Design review of a minibinder for the ferredoxin subunit of biphenyl dioxygenase

This site posed the problem of gripping a polar surface, rich in acidic side chains and built largely from loops, with only scattered nonpolar patches. A binder had to compete with water for those polar groups while covering what nonpolar surface there was. The target was the ferredoxin subunit of a biphenyl dioxygenase system from Pseudomonadota.

Target sequence: MSDWVDVAAIGDFPAGAVRSVEVDGAQVAVFNVDGTCYAIEDICPHDGGILTGGVVEGDVVVCPRHGARFCIRTGKVLAPPAYEDVVAFPVRIEAGVVQVRDDRWD

Starting binder, 77 residues: SMAKKVNRLAAEYLKKRFPKYALQIRVIPKKLLVDEENGIYIFIGEAQVGRRWFRIVLRYNERKDEVESVELVEIPR

This is the structural model for those sequences.
Amino acid sequence: MSDWVDVAAIGDFPAGAVRSVEVDGAQVAVFNVDGTCYAIEDICPHDGGILTGGVVEGDVVVCPRHGARFCIRTGKVLAPPAYEDVVAFPVRIEAGVVQVRDDRWD
Amino acid sequence: SMAKKVNRLAAEYLKKRFPKYALQIRVIPKKLLVDEENGIYIFIGEAQVGRRWFRIVLRYNERKDEVESVELVEIPR
């Protein structure tokens, strides 16, 4: 199915792994949180900071620029200085490959 | 799909328009108007470029594979 973008083979993407990929022009951060993969926009709505490279505390990512916090599972904003959610994208594992899909027009 | 292609085209336009901010761009799709008879797709959305926000309207012609126009209007956020 051409709608799904490959991120990594599951064997190369263990718990704690993070990778940024481009999905239909969007920069998307993909996280393996304790064996479950999640994907959210990689761009902080506060100032455009890149979330990959930020500290991950359980299922929370902390923007490295000014410390805004986001739920990795849902994209919900959890702490200032960001006040808006980021988009969460669907993720699946298909034939041993972690994949993400742009569902923004669903 | 063409809807997903216009998401990509909008982002590509913004990265070329604001190359210093290429890694700080978010495109937020709001509406897609489709004229199937003429192959015209009108992407309407918002865009973040660093701390700046814009409304974007992009007209794509599928039959020519060409972005025919882009309107960007900076908006307060």
């Amino acid at each position: 199915m051409s709608d799904w973008v490959d991120v990594a083979a599951i064997g190369d993407f263990p718990a704690g792994a993070v990778r940024s990929v481009e999905v239909d022009g969007a920069q998307v951060a993909v996280f393996n949180v304790d064996g479950t993969c999640y994907a959210i926009e990689d761009i902080c709505p506060h100032d455009g900071g890149i979330l990959t490279g930020g500290v991950v505390e359980g299922d929370v990512v902390v923007c490295p620029r000014h410390g805004a916090r986001f739920c990795i599972r849902t994209g919900k904003v959890l702490a200032p200085p960001a006040y808006e959610d980021v988009v969460a994208f669907p993720v699946r594992i298909e034939a041993g490959v972690v994949q993400v899909r742009d569902d923004r027009w669903d | 799909s063409m809807a997903k292609k216009v998401n990509r085209l909008a982002a590509e336009y913004l990265k070329k328009r604001f190359p210093k901010y290429a890694l700080q761009i978010r495109v937020i799709p709001k509406k897609l108007l489709v004229d199937e008879e003429n192959g015209i797709y009108i992407f309407i959305g918002e865009a973040q470029v660093g701390r700046r926000w814009f409304r974007i309207v992009l007209r794509y012609n599928e039959r020519k594979d060409e972005v025919e126009s882009v309107e960007l209007v900076e908006i307060p956020r």

All structures were predicted, and every binding outcome was computed from their interfaces, with nothing measured. Each step was made on the best design so far and compared with it. Target residues are labelled as such, and all others belong to the binder.

1. K15I replaced a lysine in the first helix that formed a salt bridge with target E22. The substitution likely made a far looser binder, and it was dropped. No reliable complex could be modelled. Isoleucine cannot pair with a carboxylate, so the loss of that charge partner was the probable cause.

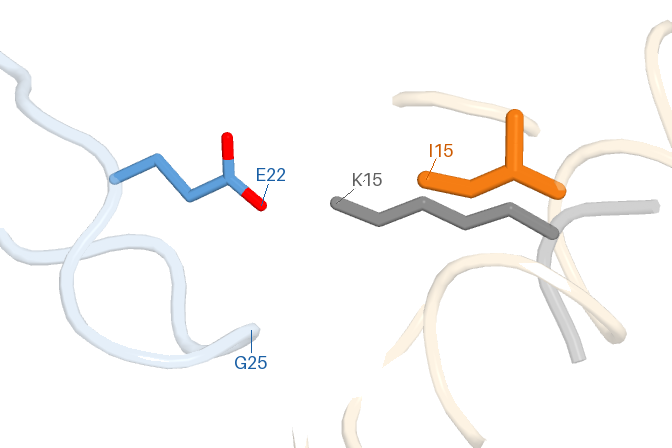
K15I is shown near target E22 and G25, with the old side chain gray, the new one orange and target residues blue. Only one of the repeated predictions is pictured each time, with dashes for its possible hydrogen bonds; the discussion ignores those that don't recur across predictions.

2. L23E+L32H changed a loop leucine resting against target I50 and a first-strand leucine resting against target W105. The predicted association deteriorated sharply, and the starting design stayed in place. The binder's position became uncertain. Both substitutions put polar groups at nonpolar contacts, and either could have been responsible.

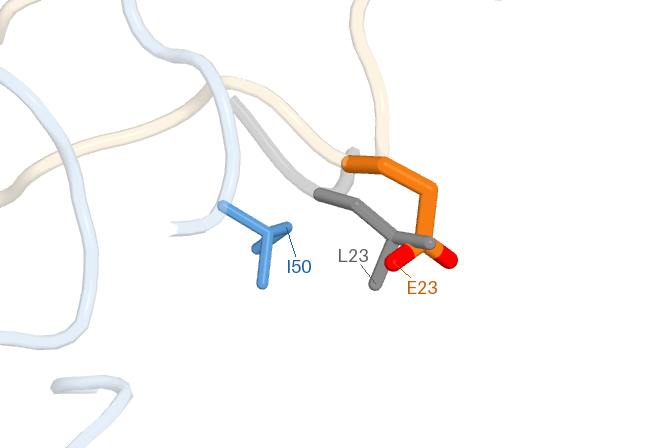
L23E is shown beside target I50.

3. R8E+L32K+G50D altered three regions. Helical R8 lay against target D24 and shared a backbone-to-backbone hydrogen bond with it, L32 touched target W105, and loop residue G50 grazed target D47 and G48. The binder was expected to bind much less tightly, and the set was discarded. No dependable arrangement emerged. Placing new acids beside target aspartates may have caused repulsion, though the loss of L32 was also a candidate.

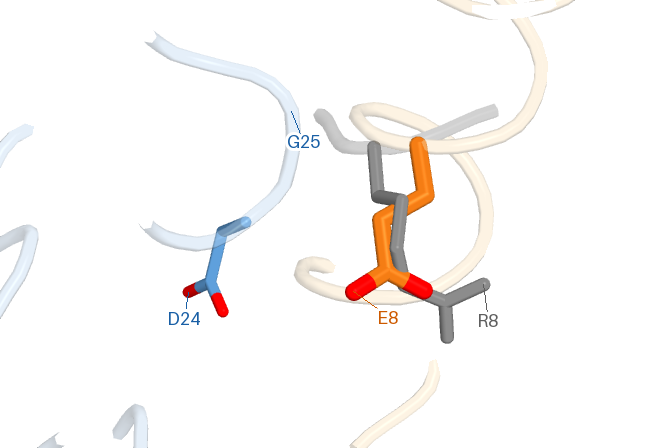
R8E is shown with target D24 and G25.

4. A3P+N7E+K20E included two substitutions in the first helix. A3 touched target W105 and hydrogen-bonded to it through its backbone, while N7 hydrogen-bonded to target D102 and W105 and lay against target R104 and W105. K20, in a loop, had no lasting contact. The set weakened predicted binding and was not kept. P3 still touched target W105 but lost the hydrogen bond, and E20 found no partner. E7 kept its bond to target W105 and gained a salt bridge with target R104, but sat close to the like charge of target D102. R8 also lost its backbone bond, and L23 left target I50. These costs apparently outweighed the new bridge.

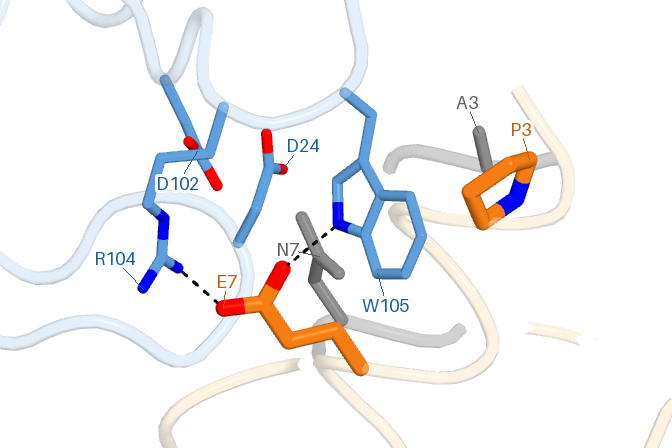
N7E and A3P are shown with target D24, D102, R104 and W105.

5. S1W+K4T+Q48K began at the N-terminus, where S1 brushed target D3. K4 lay against target D3, D24 and D102, bridging to the first and bonding to the backbone of the last, close to the like charge of target R101. Q48, in the second strand, rested on target P45 and hydrogen-bonded to the backbone of target C44 and P45. The change seemed to hurt predicted binding badly and was set aside. The complex could not be placed reliably. Threonine lacks the reach and charge of K4, and lysine cannot reproduce the amide of Q48, so there was more than one plausible cause.

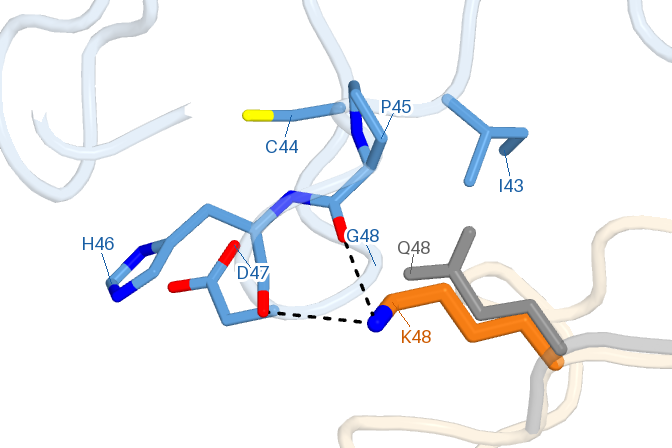
Q48K is shown against the target loop from I43 to G48.

6. N7W+F43L+Q48I replaced the amides that bonded to target D102 and W105 (N7) and to the backbone of target C44 and P45 (Q48), along with a second-strand phenylalanine touching target W105. With these in the binder, computed affinity fell steeply, and none was kept. The model gave no trustworthy binding geometry. Exchanging amides for bulky, largely nonpolar groups probably left polar target atoms without partners, although F43L may have contributed.

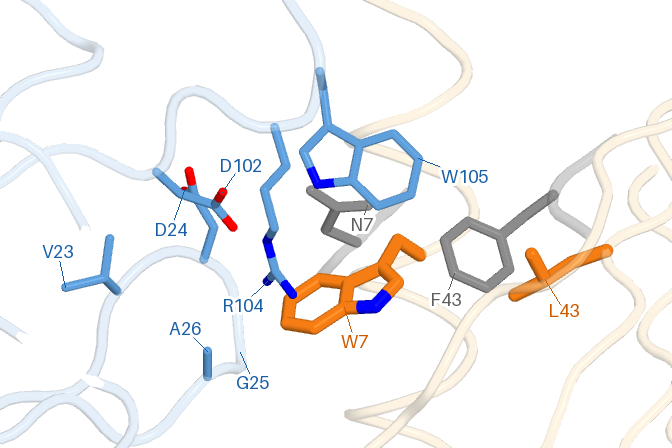
N7W and F43L are shown with target D24, D102, R104 and W105 among their neighbors.

7. K15Q exchanged the lysine paired with target E22 for a neutral amide. This likely made a looser binder than the best design so far, so lysine stayed. Q15 only skimmed target E22. Glutamine was less damaging than isoleucine had been, and together the two results suggested that polarity softened the loss but did not replace the positive charge.

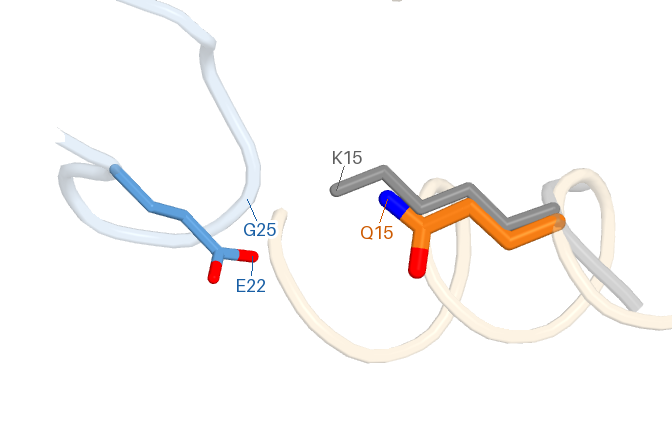
K15Q is shown near target E22 and G25.

8. K4H+R8L+F43I changed the lysine bridging to target D3, the arginine lying against target D24 and the phenylalanine touching target W105. The modelled association deteriorated, and the set was dropped. H4 touched target S2, D24, D102 and W105 and kept the backbone bond to target D102, but made no salt bridge. L8 stayed against target D24 without the backbone bond, I43 still met target W105, and N7 lost its bond to target D102. Retained surface contact apparently did not compensate for lost polar interactions.

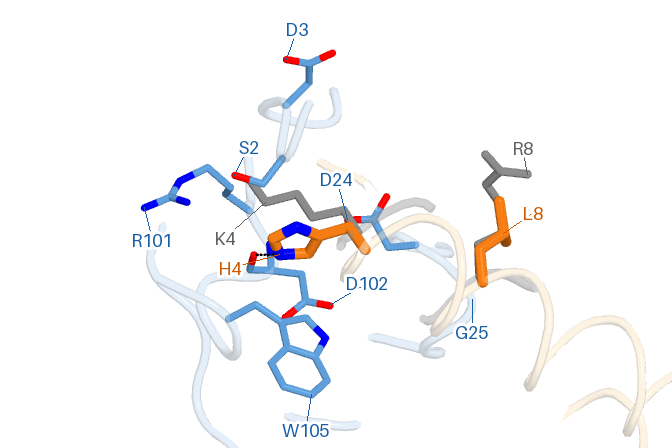
K4H and R8L are shown with target residues including D3, D24, D102 and W105.

9. K31E reversed the charge of a first-strand residue that only grazed target W105. The binder was expected to bind about as tightly, and the starting design remained the best design so far. E31 was equally peripheral, which probably explained the tolerance. Elsewhere, L23 left target I50, Q24 left target G48, and Q48 lost its bond to the backbone of target P45, all without evident cost.

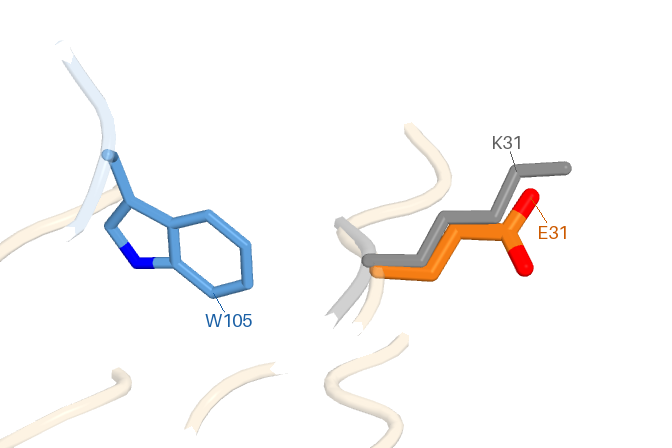
K31E is shown beside target W105.

10. Y21D+G50A+W53F involved the margins of the interface. Loop residue Y21 had no regular partner, G50 brushed target D47 and G48, and W53, in the third strand, brushed target P45 and E84. The set strengthened predicted binding and became the best design so far. D21 remained out of contact, A50 grazed the same residues as glycine had, and F53 grazed only target P45, while L23 left target I50. The contacts did not explain the gain, and no single substitution could be credited.

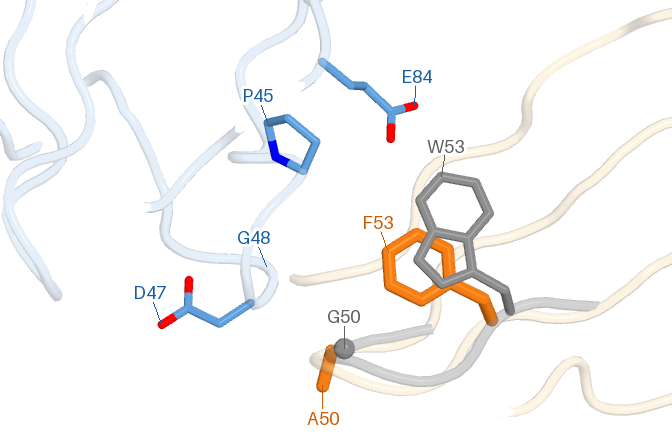
G50A and W53F are shown with target P45, D47, G48 and E84.

11. N7A+Q24I+K30R removed two amides. N7 bonded to target D102 and W105, and loop residue Q24 now both touched target G48 and bonded to its backbone. K30, in the first strand, skimmed target W105. The change seemed to hurt predicted binding greatly and was not carried forward. A7 only brushed target D24 and W105, I24 settled against target I43 and I50, and R30 had no stable contact. K4 gained a salt bridge with target D24, but A3 and R8 lost their backbone bonds. The new contacts were probably poor compensation for the missing hydrogen bonds.

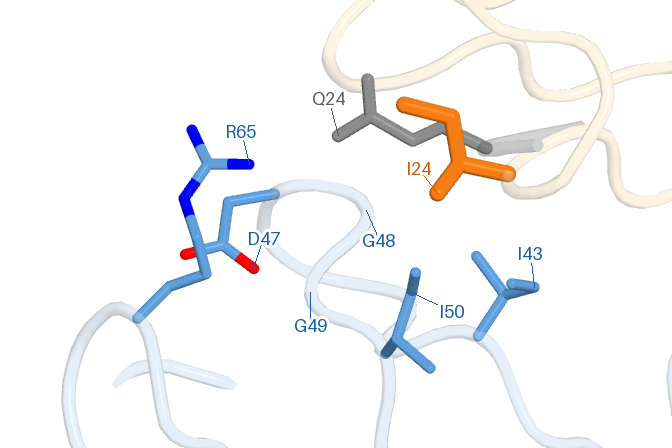
Q24I is shown with target residues including I43, G48, I50 and R65.

12. A11S+Q24N added a hydroxyl to a helical alanine resting on target G25 and shortened the amide bonded to the backbone of target G48. With this pair in the binder, computed affinity rose, giving a new best design so far. S11 stayed against target G25 and added a hydrogen bond to its backbone, while N24 preserved the glutamine's contacts. Small polar groups plausibly suited the exposed backbone at these glycines, though the two substitutions were not tested separately.

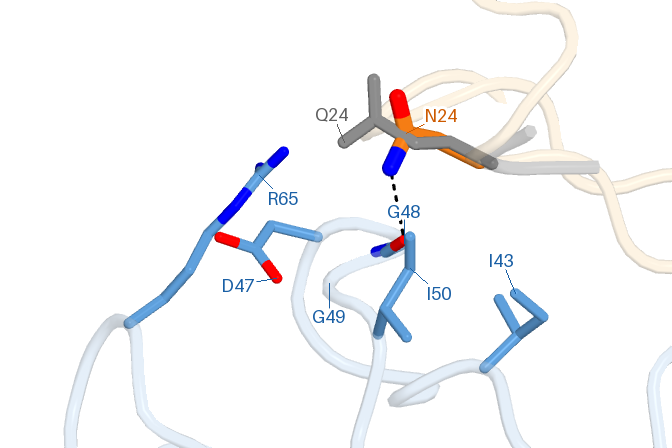
Q24N is shown with target residues including D47, G48 and I50.

13. N7I+N24E+R51N changed the asparagines bonded to target D102 and W105 (N7) and to target G48 (N24). It also shortened R51, a loop arginine that bonded to target H46 and lay against target D47. The set likely made a much looser binder and was discarded. No credible complex was obtained. Neither isoleucine nor charged glutamate has a side chain that can donate a hydrogen bond, and R51N removed a positive charge beside an acid, so any of the three could have mattered.

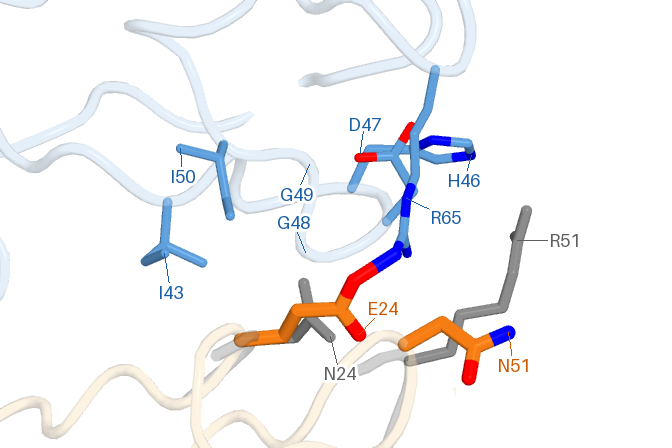
N24E and R51N are shown with target residues including H46, D47 and G48.

14. N24Q+F53W restored two starting residues, replacing the asparagine bonded to the backbone of target G48 and the phenylalanine grazing target P45. The predicted association deteriorated, so N24 and F53 stayed. Q24 touched target G48 without the hydrogen bond, and W53 brushed target P45 and E84. The shorter amide may have held that bond more readily, but glutamine had made it in an earlier design, and an effect of the larger ring could not be excluded.

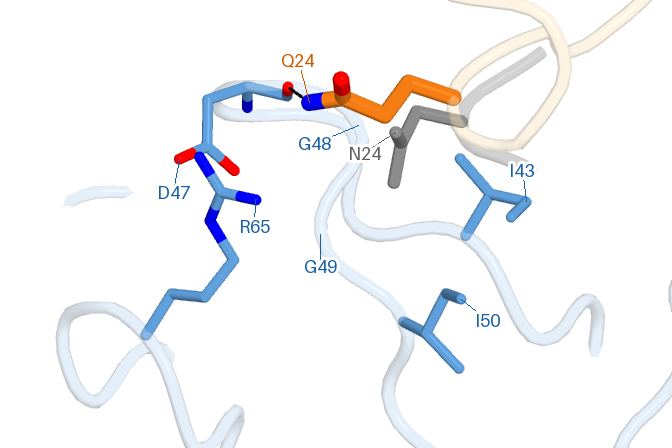
N24Q is shown with target residues including D47, G48 and I50.

15. N7A+V27H+P29V centered on the target's C-terminal loop. N7 bonded to target D102 and W105, and in the first strand V27 made a backbone hydrogen bond to target R104 while P29 rested against target R104 and W105. The binder was expected to bind far less tightly, and the set was dropped. It shifted on the target, with A7 touching target W105, H27 only grazing it and V29 losing regular contact. A3 left target W105, K4 gained contact with it and a bridge to target D24, and S11 switched its bond from target G25 to target E22. Removing several neighboring anchors together probably allowed the slide.

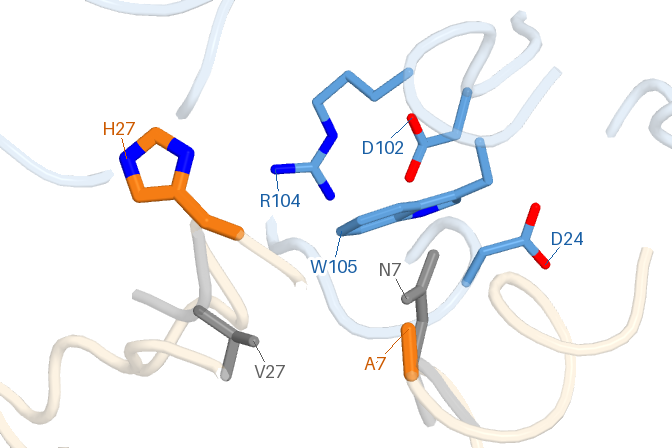
N7A and V27H are shown with target D24, D102, R104 and W105.

16. N7A+L32P+A50G removed the amide bonded to target D102 and W105, the leucine against target W105, and a methyl group near target D47 and G48. The set greatly weakened modelled binding and was not kept. A7 touched target W105 without hydrogen bonding, P32 lost contact, and G50 remained marginal. K4 gained contact with target W105 and a bridge to target D24, but A3 lost its backbone bond and F43 left the tryptophan. Proline may have distorted the strand, compounding the loss of the amide.

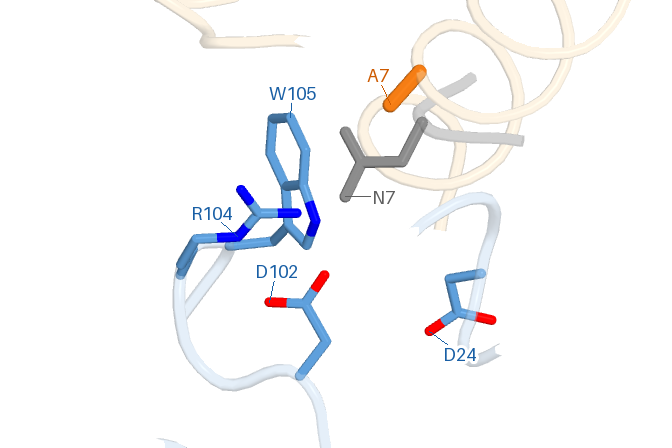
N7A is shown with target D24, D102, R104 and W105.

17. N7Q lengthened by one methylene the amide bonded to target D102 and W105. The change seemed to help predicted binding and was kept. Q7 retained both bonds and added one to the backbone of target D24. K4 gained a salt bridge with target D24, while A3 lost its backbone bond to target W105. Since that same exchange had accompanied the unfavorable sets containing N7A, the likelier explanation was a neutral amide long enough to link both target segments.

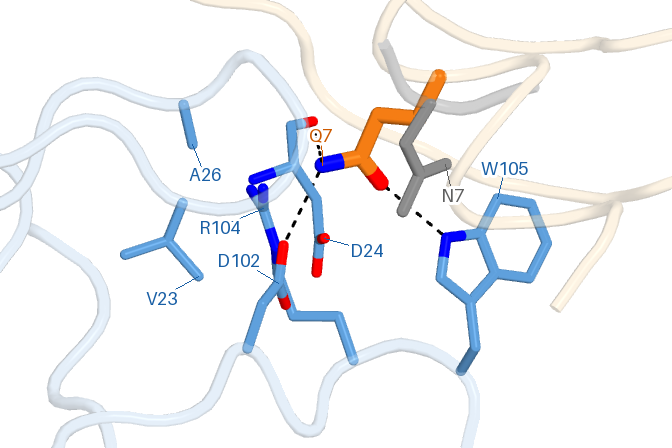
N7Q is shown with target residues including D24, D102, R104 and W105.

The design from step 17 was the best overall. It carried N7Q+A11S+Y21D+Q24N+G50A+W53F, had a confidently modelled interface, and was predicted to bind far better than the start.

Final binder: SMAKKVQRLASEYLKKRFPKDALNIRVIPKKLLVDEENGIYIFIGEAQVARRFFRIVLRYNERKDEVESVELVEIPR

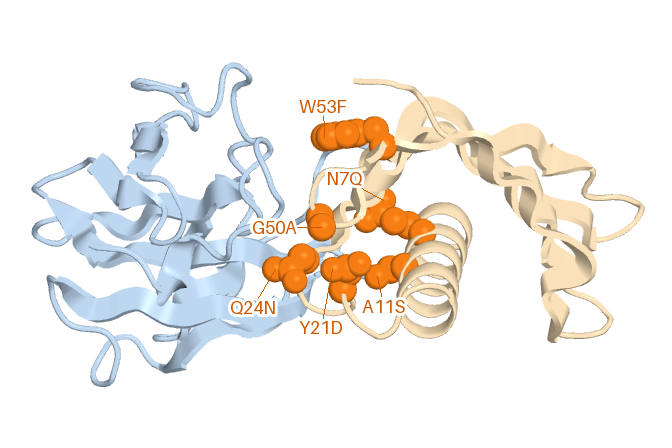
The whole final complex is shown with the target pale blue, the binder pale orange and the side chains that differ from the start as orange spheres.

The predictions favored a positive charge at position 15, opposite target E22, and glutamine at position 7, between target D24, D102 and W105. These preferences were the clearest because single substitutions supported them. Evidence from combined changes favored a small hydroxyl at 11 for the backbone of target G25, and neutral amides at 24 and 48 for the backbone of target G48 and C44. It also supported keeping P29, L32 and F43 around target W105, V27 beside target R104, and the basic K4, R8 and R51 beside target aspartates. A50 and F53 belonged to a favorable set whose benefit went unexplained, and position 31 tolerated charge reversal. R26 bridged to target E41 and E84, and R77 to target E84, but neither was varied. The predictions disfavored sets that put acids beside target acids, traded hydrogen-bonding amides for nonpolar groups, or stripped the nonpolar cover from target W105.